The target is a bacterial nucleotidyltransferase family protein.

Target sequence: MKIDWEHIDIRELAAIVSEKLNENGIDAVLVGGACVSIYTKNKYLSSDLDFVTHAAIREVAAAMSGLGFKRETSRHFIRKDCQFFIEFVAPPAAIGDEPIKNFTKLKTKSGKVVMFTPTDTVKDRLAAYYYWKDPQALEQALMVARDQKVNISVIKRWSAKEGHKEKCKAFLDRLSL

Starting minibinder sequence: GVITEEQREQVREVFRRIIPPAARYRAVQEVLGGRALTDEEIEEVNELYREYRRELDRRLGRR

Structure prediction before any mutation:
């Protein structure tokens, strides 16, 4: 396979990385802004891929070197000719206080990606809005909820459990426009 | 600021740790006294995070 690293799309990169990790016995879940990019078909453009994995960072580094990515910090990997940074973090895959156990399995020509569902992607972006007052995260949550089928009741219950009913109402009001 | 210089450095160390993003709020809470963060504390932490990201981007050759 010949990879155009300079122009690679984030969805394709996520698949290539996920497949390489899997070939090396490493399970990883894509989370964060890259999920927004995938679910919005790049209406939002993340500059990073974030993966959650139980694997030791040294094992990840060995697998990633096979794709020409070098470890540059405790958890960031780069390839000079690729515009995206790839980050690995420790488990659990969680949103606020809630561990996530059910994931979307996205099939692509370049491999399979295990990632947050659309509903959990909305929750993940809302958590950044709730806890860090990130207005861009709110906009990202809106984009996903408009482009994907999401479970509003789940989002409302989770938001109340996290103590953010009022900010959830703001999100829902904006979504209904 | 409402955060001491010692606390600022401890928060910077949180940004470097290999922990899930969801755990970062709690890690910062522990540095800052274990209670819910005030709006002023959140803004200062966000300023520190923006500085961290600029340094990271510069180090990794993106700016």
């Amino acid at each position: 396979m010949k990879i155009d690293w300079e122009h690679i799309d984030i969805r394709e990169l996520a698949a290539i990385v996920s497949e390489k990790l899997n070939e090396n016995g490493i399970d990883a879940v894509l989370v964060g802004g890259a999920c927004v990019s995938i679910y919005t078909k790049n209406k939002y453009l993340s500059s990073d891929l974030d993966f959650v994995t139980h694997a030791a960072i040294r094992e990840v580094a060995a697998a990633m070197s096979g794709l020409g990515f070098k470890r540059e910090t405790s958890r960031h990997f780069i390839r000079k000719d690729c515009q995206f940074f790839i980050e690995f973090v420790a488990p659990p895959a969680a949103i606020g206080d809630e561990p996530i156990k059910n994931f979307t399995k996205l099939k692509t020509k370049s491999g399979k990606v295990v990632m947050f569902t659309p509903t959990d992607t909305v929750k993940d972006r809302l958590a950044a809005y709730y806890y860090w007052k990130d207005p861009q995260a709110l906009e990202q949550a809106l984009m996903v909820a408009r482009d994907q089928k999401v479970n509003i009741s789940v989002i409302k219950r989770w938001s109340a459990k996290e103590g953010h009913k009022e900010k959830c109402k703001a999100f829902l009001d904006r979504l209904s426009l | 600021g409402v955060i001491t210089e010692e606390q600022r450095e401890q928060v910077r160390e949180v940004f470097r740790r290999i922990i899930p993003p969801a755990a970062r709020y709690r890690a910062v809470q522990e540095v800052l006294g274990g209670r819910a963060l005030t709006d002023e504390e959140i803004e200062e932490v966000n300023e520190l995070y923006r500085e961290y990201r600029r340094e990271l981007d510069r180090r990794l050759g993106r700016r």

All structures and changes in binding here are computed predictions, not measurements.

The starting design is the first template, the best design so far against which each mutant is compared. V45D replaces a helix 3 valine that rests against target Trp132. Predicted binding of this mutant is far weaker than the template's. The binder can no longer be placed reliably, perhaps because a carboxylate is costly to bury against an indole ring.

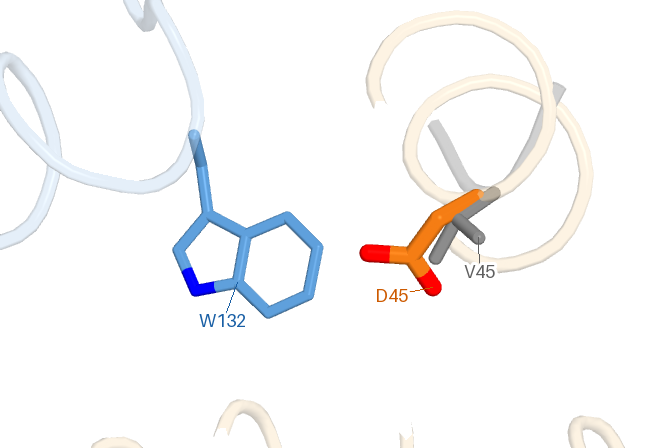
V45D laid onto the template's pose beside target Trp132, with the old side chain gray, the new one orange and the target blue. The close-ups each come from a single predicted structure, whose polar contacts are dashed; some don't hold up in repeat predictions, and the text doesn't count them.

Y25L changes a helix 2 tyrosine lying against target Tyr131 and Trp132. The predicted outcome is a loss of binding. Leucine still reaches both rings while contacts around the binder's first loop rearrange; it probably covers this aromatic surface less well than tyrosine.

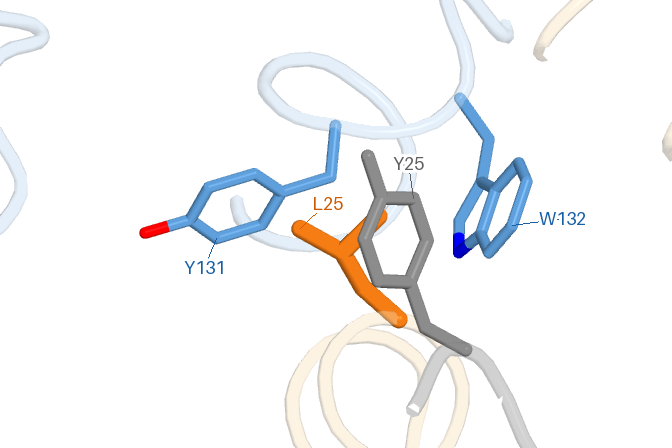
Y25L with target Tyr131 and Trp132.

L37A shortens a leucine that touches target Trp132 from the loop between helices 2 and 3. The binder carrying it is predicted to bind far less well than the template. No dependable pose emerges; a methyl group is likely too short to help enclose the tryptophan.

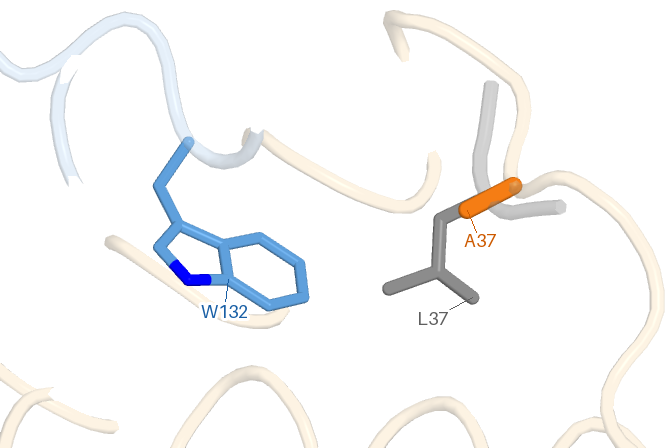
L37A with target Trp132.

I42Q replaces a helix 3 isoleucine set against target Trp132 and Lys133. Predicted hold on the target: looser. Glutamine only grazes those residues and target Tyr131, and binder Leu37 and Asp39 lose their packing too. The polar amide seems to unsettle the surrounding cluster.

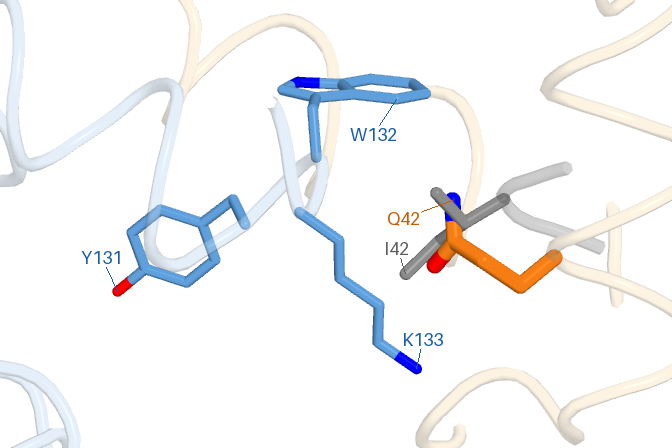
I42Q with target Tyr131, Trp132 and Lys133.

D39W replaces a helix 3 aspartate that lies against target Lys133 and forms a salt bridge with it. This mutant's computed binding is weaker than the template's. Tryptophan still touches the lysine, but that apparently does not make up for the lost charge pairing.

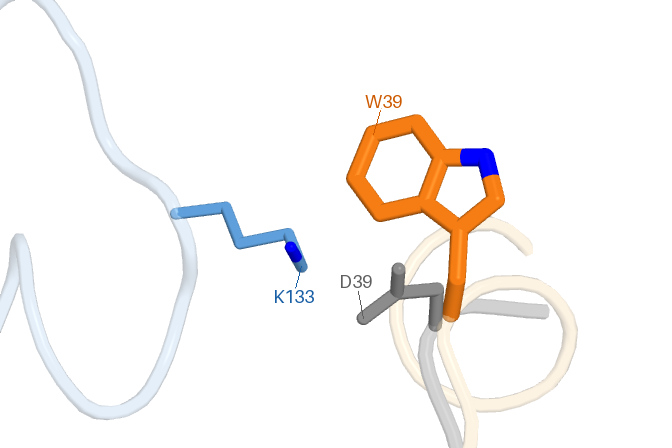
D39W with target Lys133.

V28E changes a helix 2 valine in contact with target Trp132. The outcome is a large predicted loss of binding. The modelled pose is too uncertain to show new contacts, but a charge plausibly suits this nonpolar site poorly.

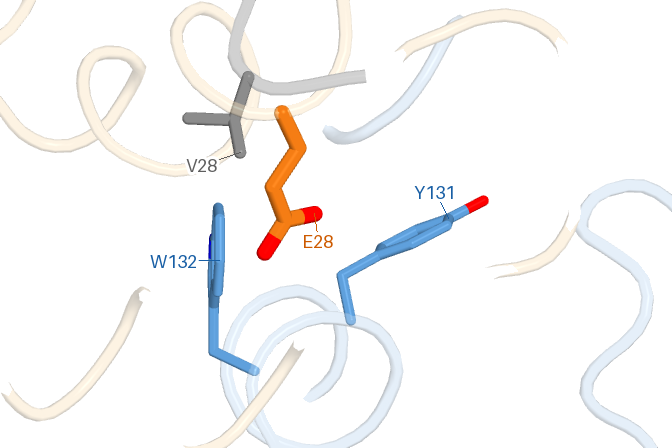
V28E laid onto the template's pose, with target Tyr131 and Trp132.

I18W/Y52D alters a loop isoleucine touching target Ser74, Arg75 and Val89, and a helix 3 tyrosine hydrogen-bonded to that arginine. The double mutant roughly matches the template in predicted binding. Binder Trp18 additionally reaches target Ile57, Phe88 and Ala90, while binder Asp52 has no lasting contact. The salt bridge to target Glu87 passes from binder Arg24 to Arg53. Gains and losses may cancel, though neither substitution is tested alone. The starting design remains the template.

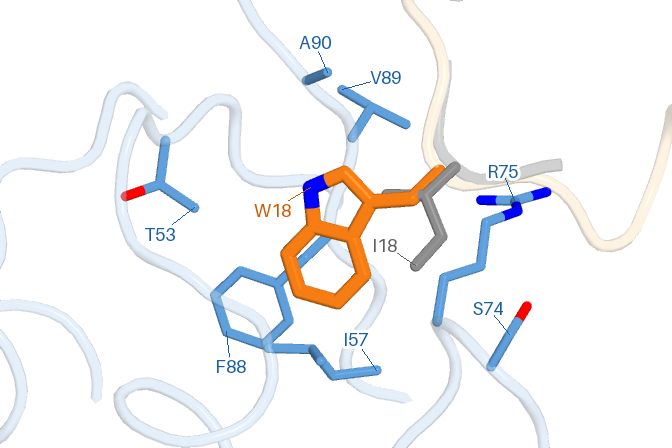
I18W with target residues including Ile57, Ser74, Arg75, Phe88, Val89 and Ala90.

L60M/R62W changes a helix 3 leucine resting on target Glu72, Ile78 and Phe85, and a tail arginine that also touches that phenylalanine. Predicted hold on the target: tighter. Binder Met60 adds target His76, and binder Trp62 settles against target Gln83. The pose shifts, bringing binder Ile19 to target Arg75 and Val89 and binder Pro21 to target Ala127, while contacts with target Ser74 are lost. This pair alone cannot say which substitution helps. It becomes the template.

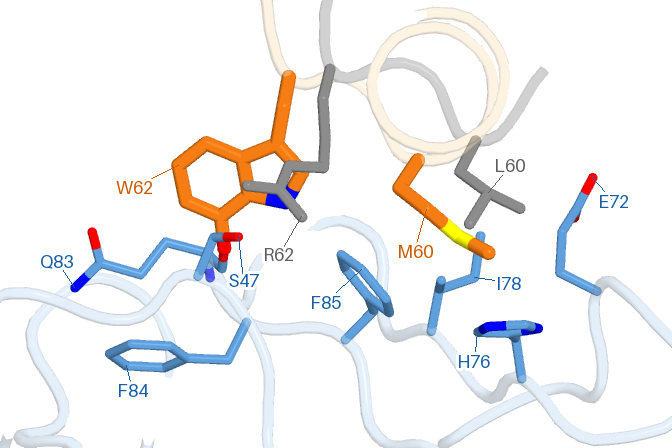
L60M/R62W with target residues including Glu72, His76, Ile78, Gln83 and Phe85.

M60L restores leucine where methionine touches target Glu72, His76, Ile78 and Phe85. Predicted binding of this mutant is stronger than the template's. Leucine meets the same residues, so the contacts do not explain the gain, though a less flexible side chain may cost less to fix in place. This new template differs from the start only by R62W, which points to that substitution as the source of the previous gain.

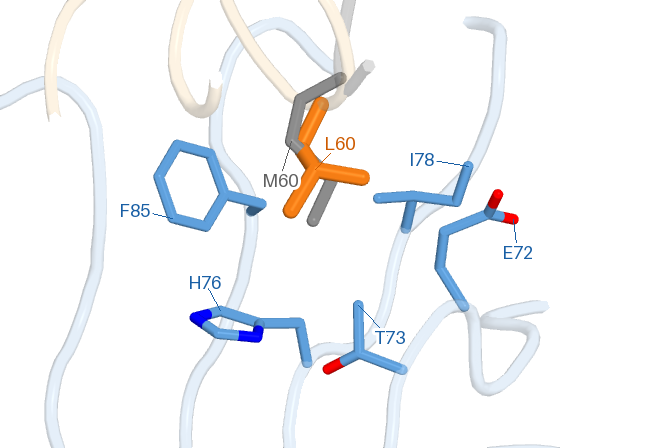
M60L with target Glu72, Thr73, His76, Ile78 and Phe85.

A22F enlarges a helix 2 alanine that now sits against target Tyr131. The computed outcome is a large loss of binding. Phenylalanine keeps that contact and adds target Gly96. The contacts alone do not account for the loss; the ring may be too bulky for the space.

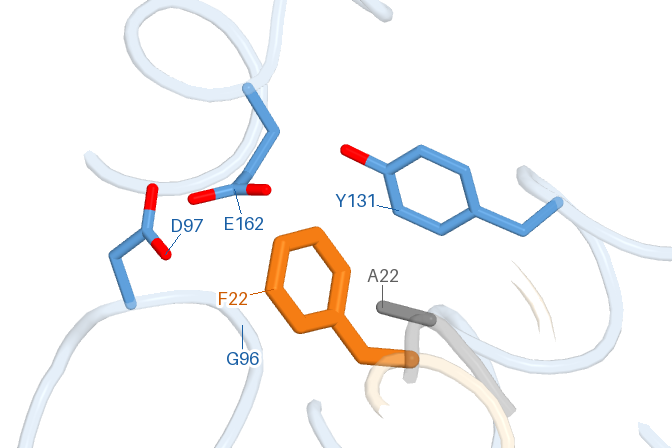
A22F with target Gly96, Asp97, Tyr131 and Glu162.

R24N/D39L replaces a helix 2 arginine lying on target Trp132 and the aspartate paired with target Lys133. The binder carrying both falls far short of the template in predicted binding. Binder Asn24 touches and hydrogen-bonds to the tryptophan, while binder Leu39 meets the lysine without a salt bridge. Losing that bridge may hurt, as D39W suggests, but the two effects cannot be separated here.

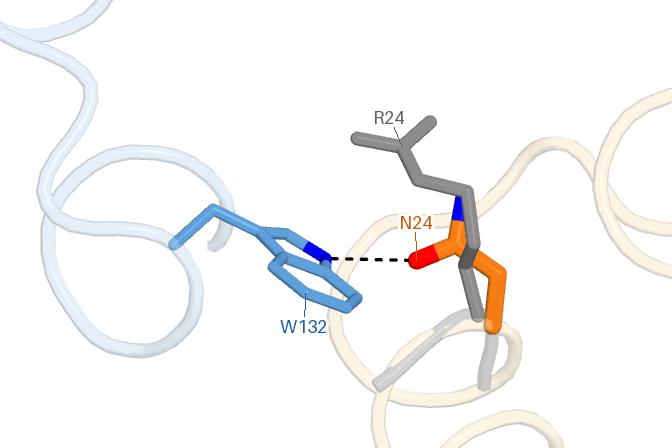
R24N with target Trp132.

Y25V/W62Q removes the tyrosine lying on target Tyr131 and Trp132, and the tail tryptophan, which touches target Leu45 and Gln83 and hydrogen-bonds to the latter's backbone. Predicted hold on the target: much looser. Binder Val25 still meets both rings, but binder Gln62 finds no stable partner, and the packing of binder Ile19 on target Val89 and binder Pro21 on target Ala127 disappears. Earlier mutants suggest that both aromatic losses could contribute.

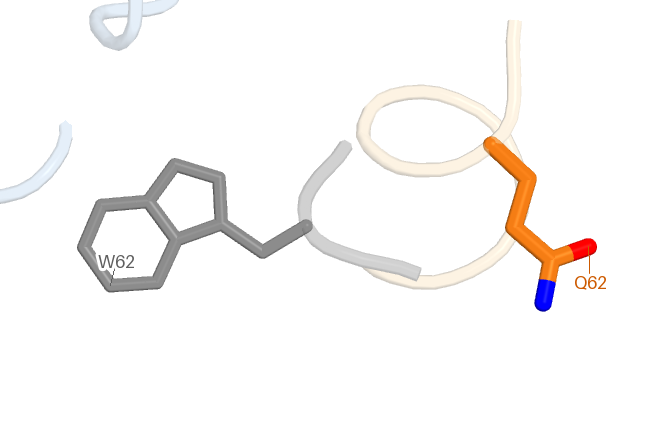
W62Q, with the template laid onto the new pose and no target residue near enough to draw.

P20F replaces a proline in the loop before helix 2 that only brushes target Ala94. This mutant's modelled binding is stronger than the template's. Phenylalanine nestles against target Val31, Val52, Ala93 and Phe116. Either this nonpolar contact or release of proline's backbone constraint could be responsible. The substitution joins the template.

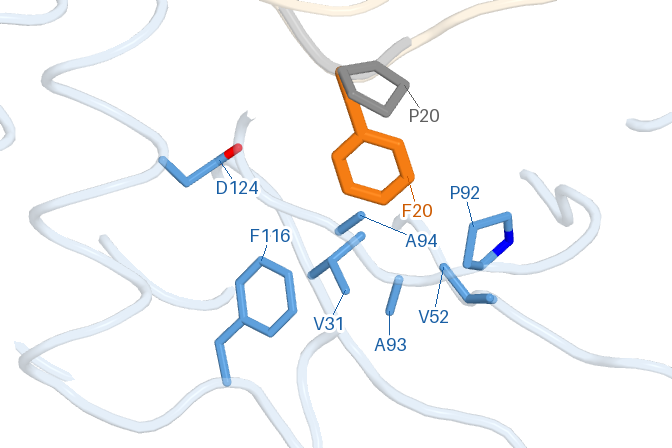
P20F with target residues including Val31, Val52, Ala93, Ala94 and Phe116.

R16K changes a helix 1 arginine that makes a backbone hydrogen bond to target Arg75. The predicted outcome is no real change in binding. Lysine only skims the target arginine, and binder Asp57 gains a hydrogen bond to target Ser47. The conservative swap appears tolerated, but it is not carried forward.

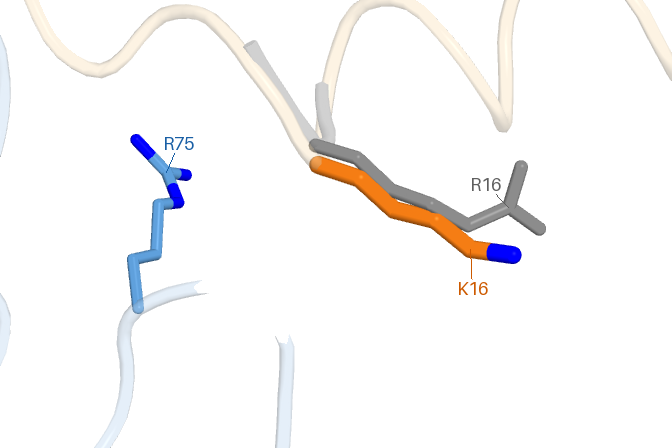
R16K with target Arg75.

F20S removes the ring that contacts target Val31, Val52, Ala93 and Phe116. The binder carrying it is about level with the template in predicted binding. Serine makes only glancing contact with target Ala94 and Gly96, so the gain from P20F may owe more to removing proline than to filling the nonpolar patch. The template keeps Phe20.

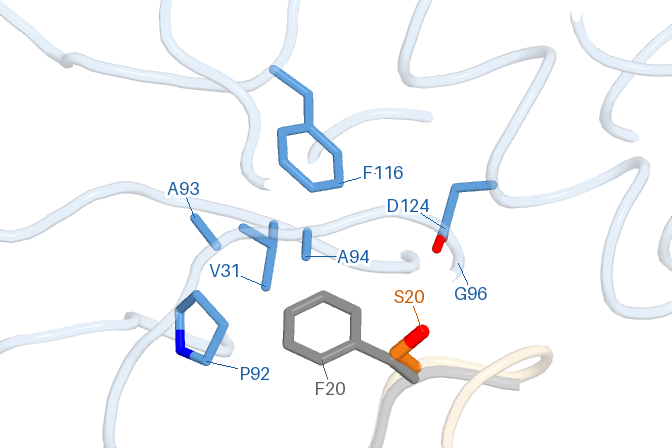
F20S with target residues including Val31, Ala93, Ala94, Gly96 and Phe116.

R35E reverses the charge of a binder loop residue with no persistent target contact. Predicted hold on the target: neither tighter nor looser. Glutamate also stays clear of the target, which probably explains the tolerance, and new contacts made by binder Asp57 and Trp62 bring no evident benefit. The template is unchanged.

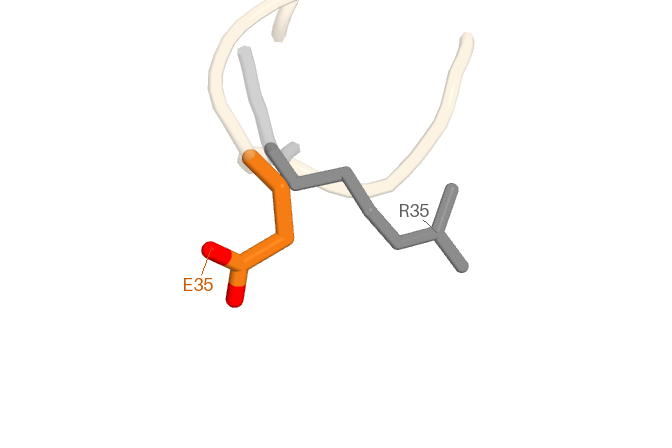
R35E, with no target residue near enough to draw.

R59V replaces a helix 3 arginine hydrogen-bonded to the backbone of target Glu72. Its predicted binding is on par with the template's. Valine scarcely reaches that glutamate, and binder Leu56 loses contact with target Phe85, suggesting that both interactions are dispensable. The substitution is not kept.

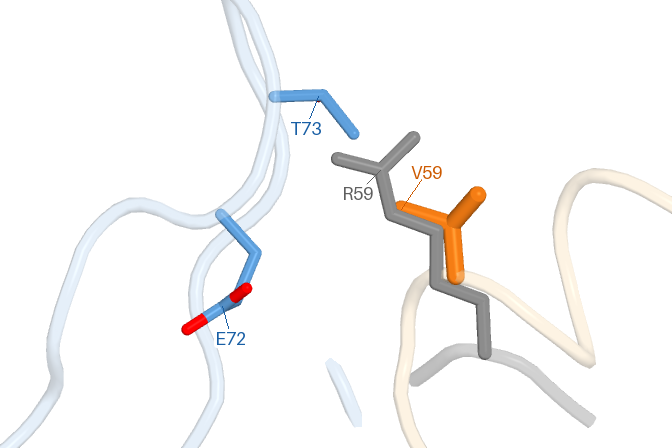
R59V with target Glu72 and Thr73.

The best design overall carries P20F/R62W and is predicted, with a confidently modelled interface, to bind far better than the start.

Final sequence: GVITEEQREQVREVFRRIIFPAARYRAVQEVLGGRALTDEEIEEVNELYREYRRELDRRLGWR

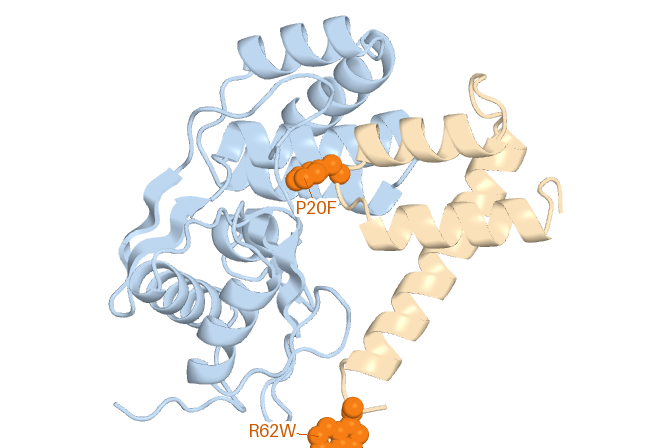
The whole final complex, with the target pale blue, the binder pale orange and the P20F/R62W side chains as orange spheres.

The predictions favor a binder that surrounds target Trp132 with nonpolar side chains, supplied here by binder Val28, Leu37, Ile42 and Val45, with an aromatic residue at binder position 25 spanning target Tyr131 and Trp132. Beside this cluster they favor an acid at position 39 to pair with target Lys133, and a small residue at 22. Toward the binder's tail, leucine is preferred to methionine at 60, against target Ile78 and Phe85. Tryptophan is preferred to arginine at 62, although its contacts vary between models and it has no steady partner in the final one. At binder position 20, phenylalanine improves on proline and serine does about as well.

The tested swaps at binder positions 16, 35 and 59 matter little. The changes to avoid, by these predictions, are charged, polar or shortened side chains in the nonpolar cluster around target Trp132, bulk at binder position 22, and loss of the salt bridge to target Lys133.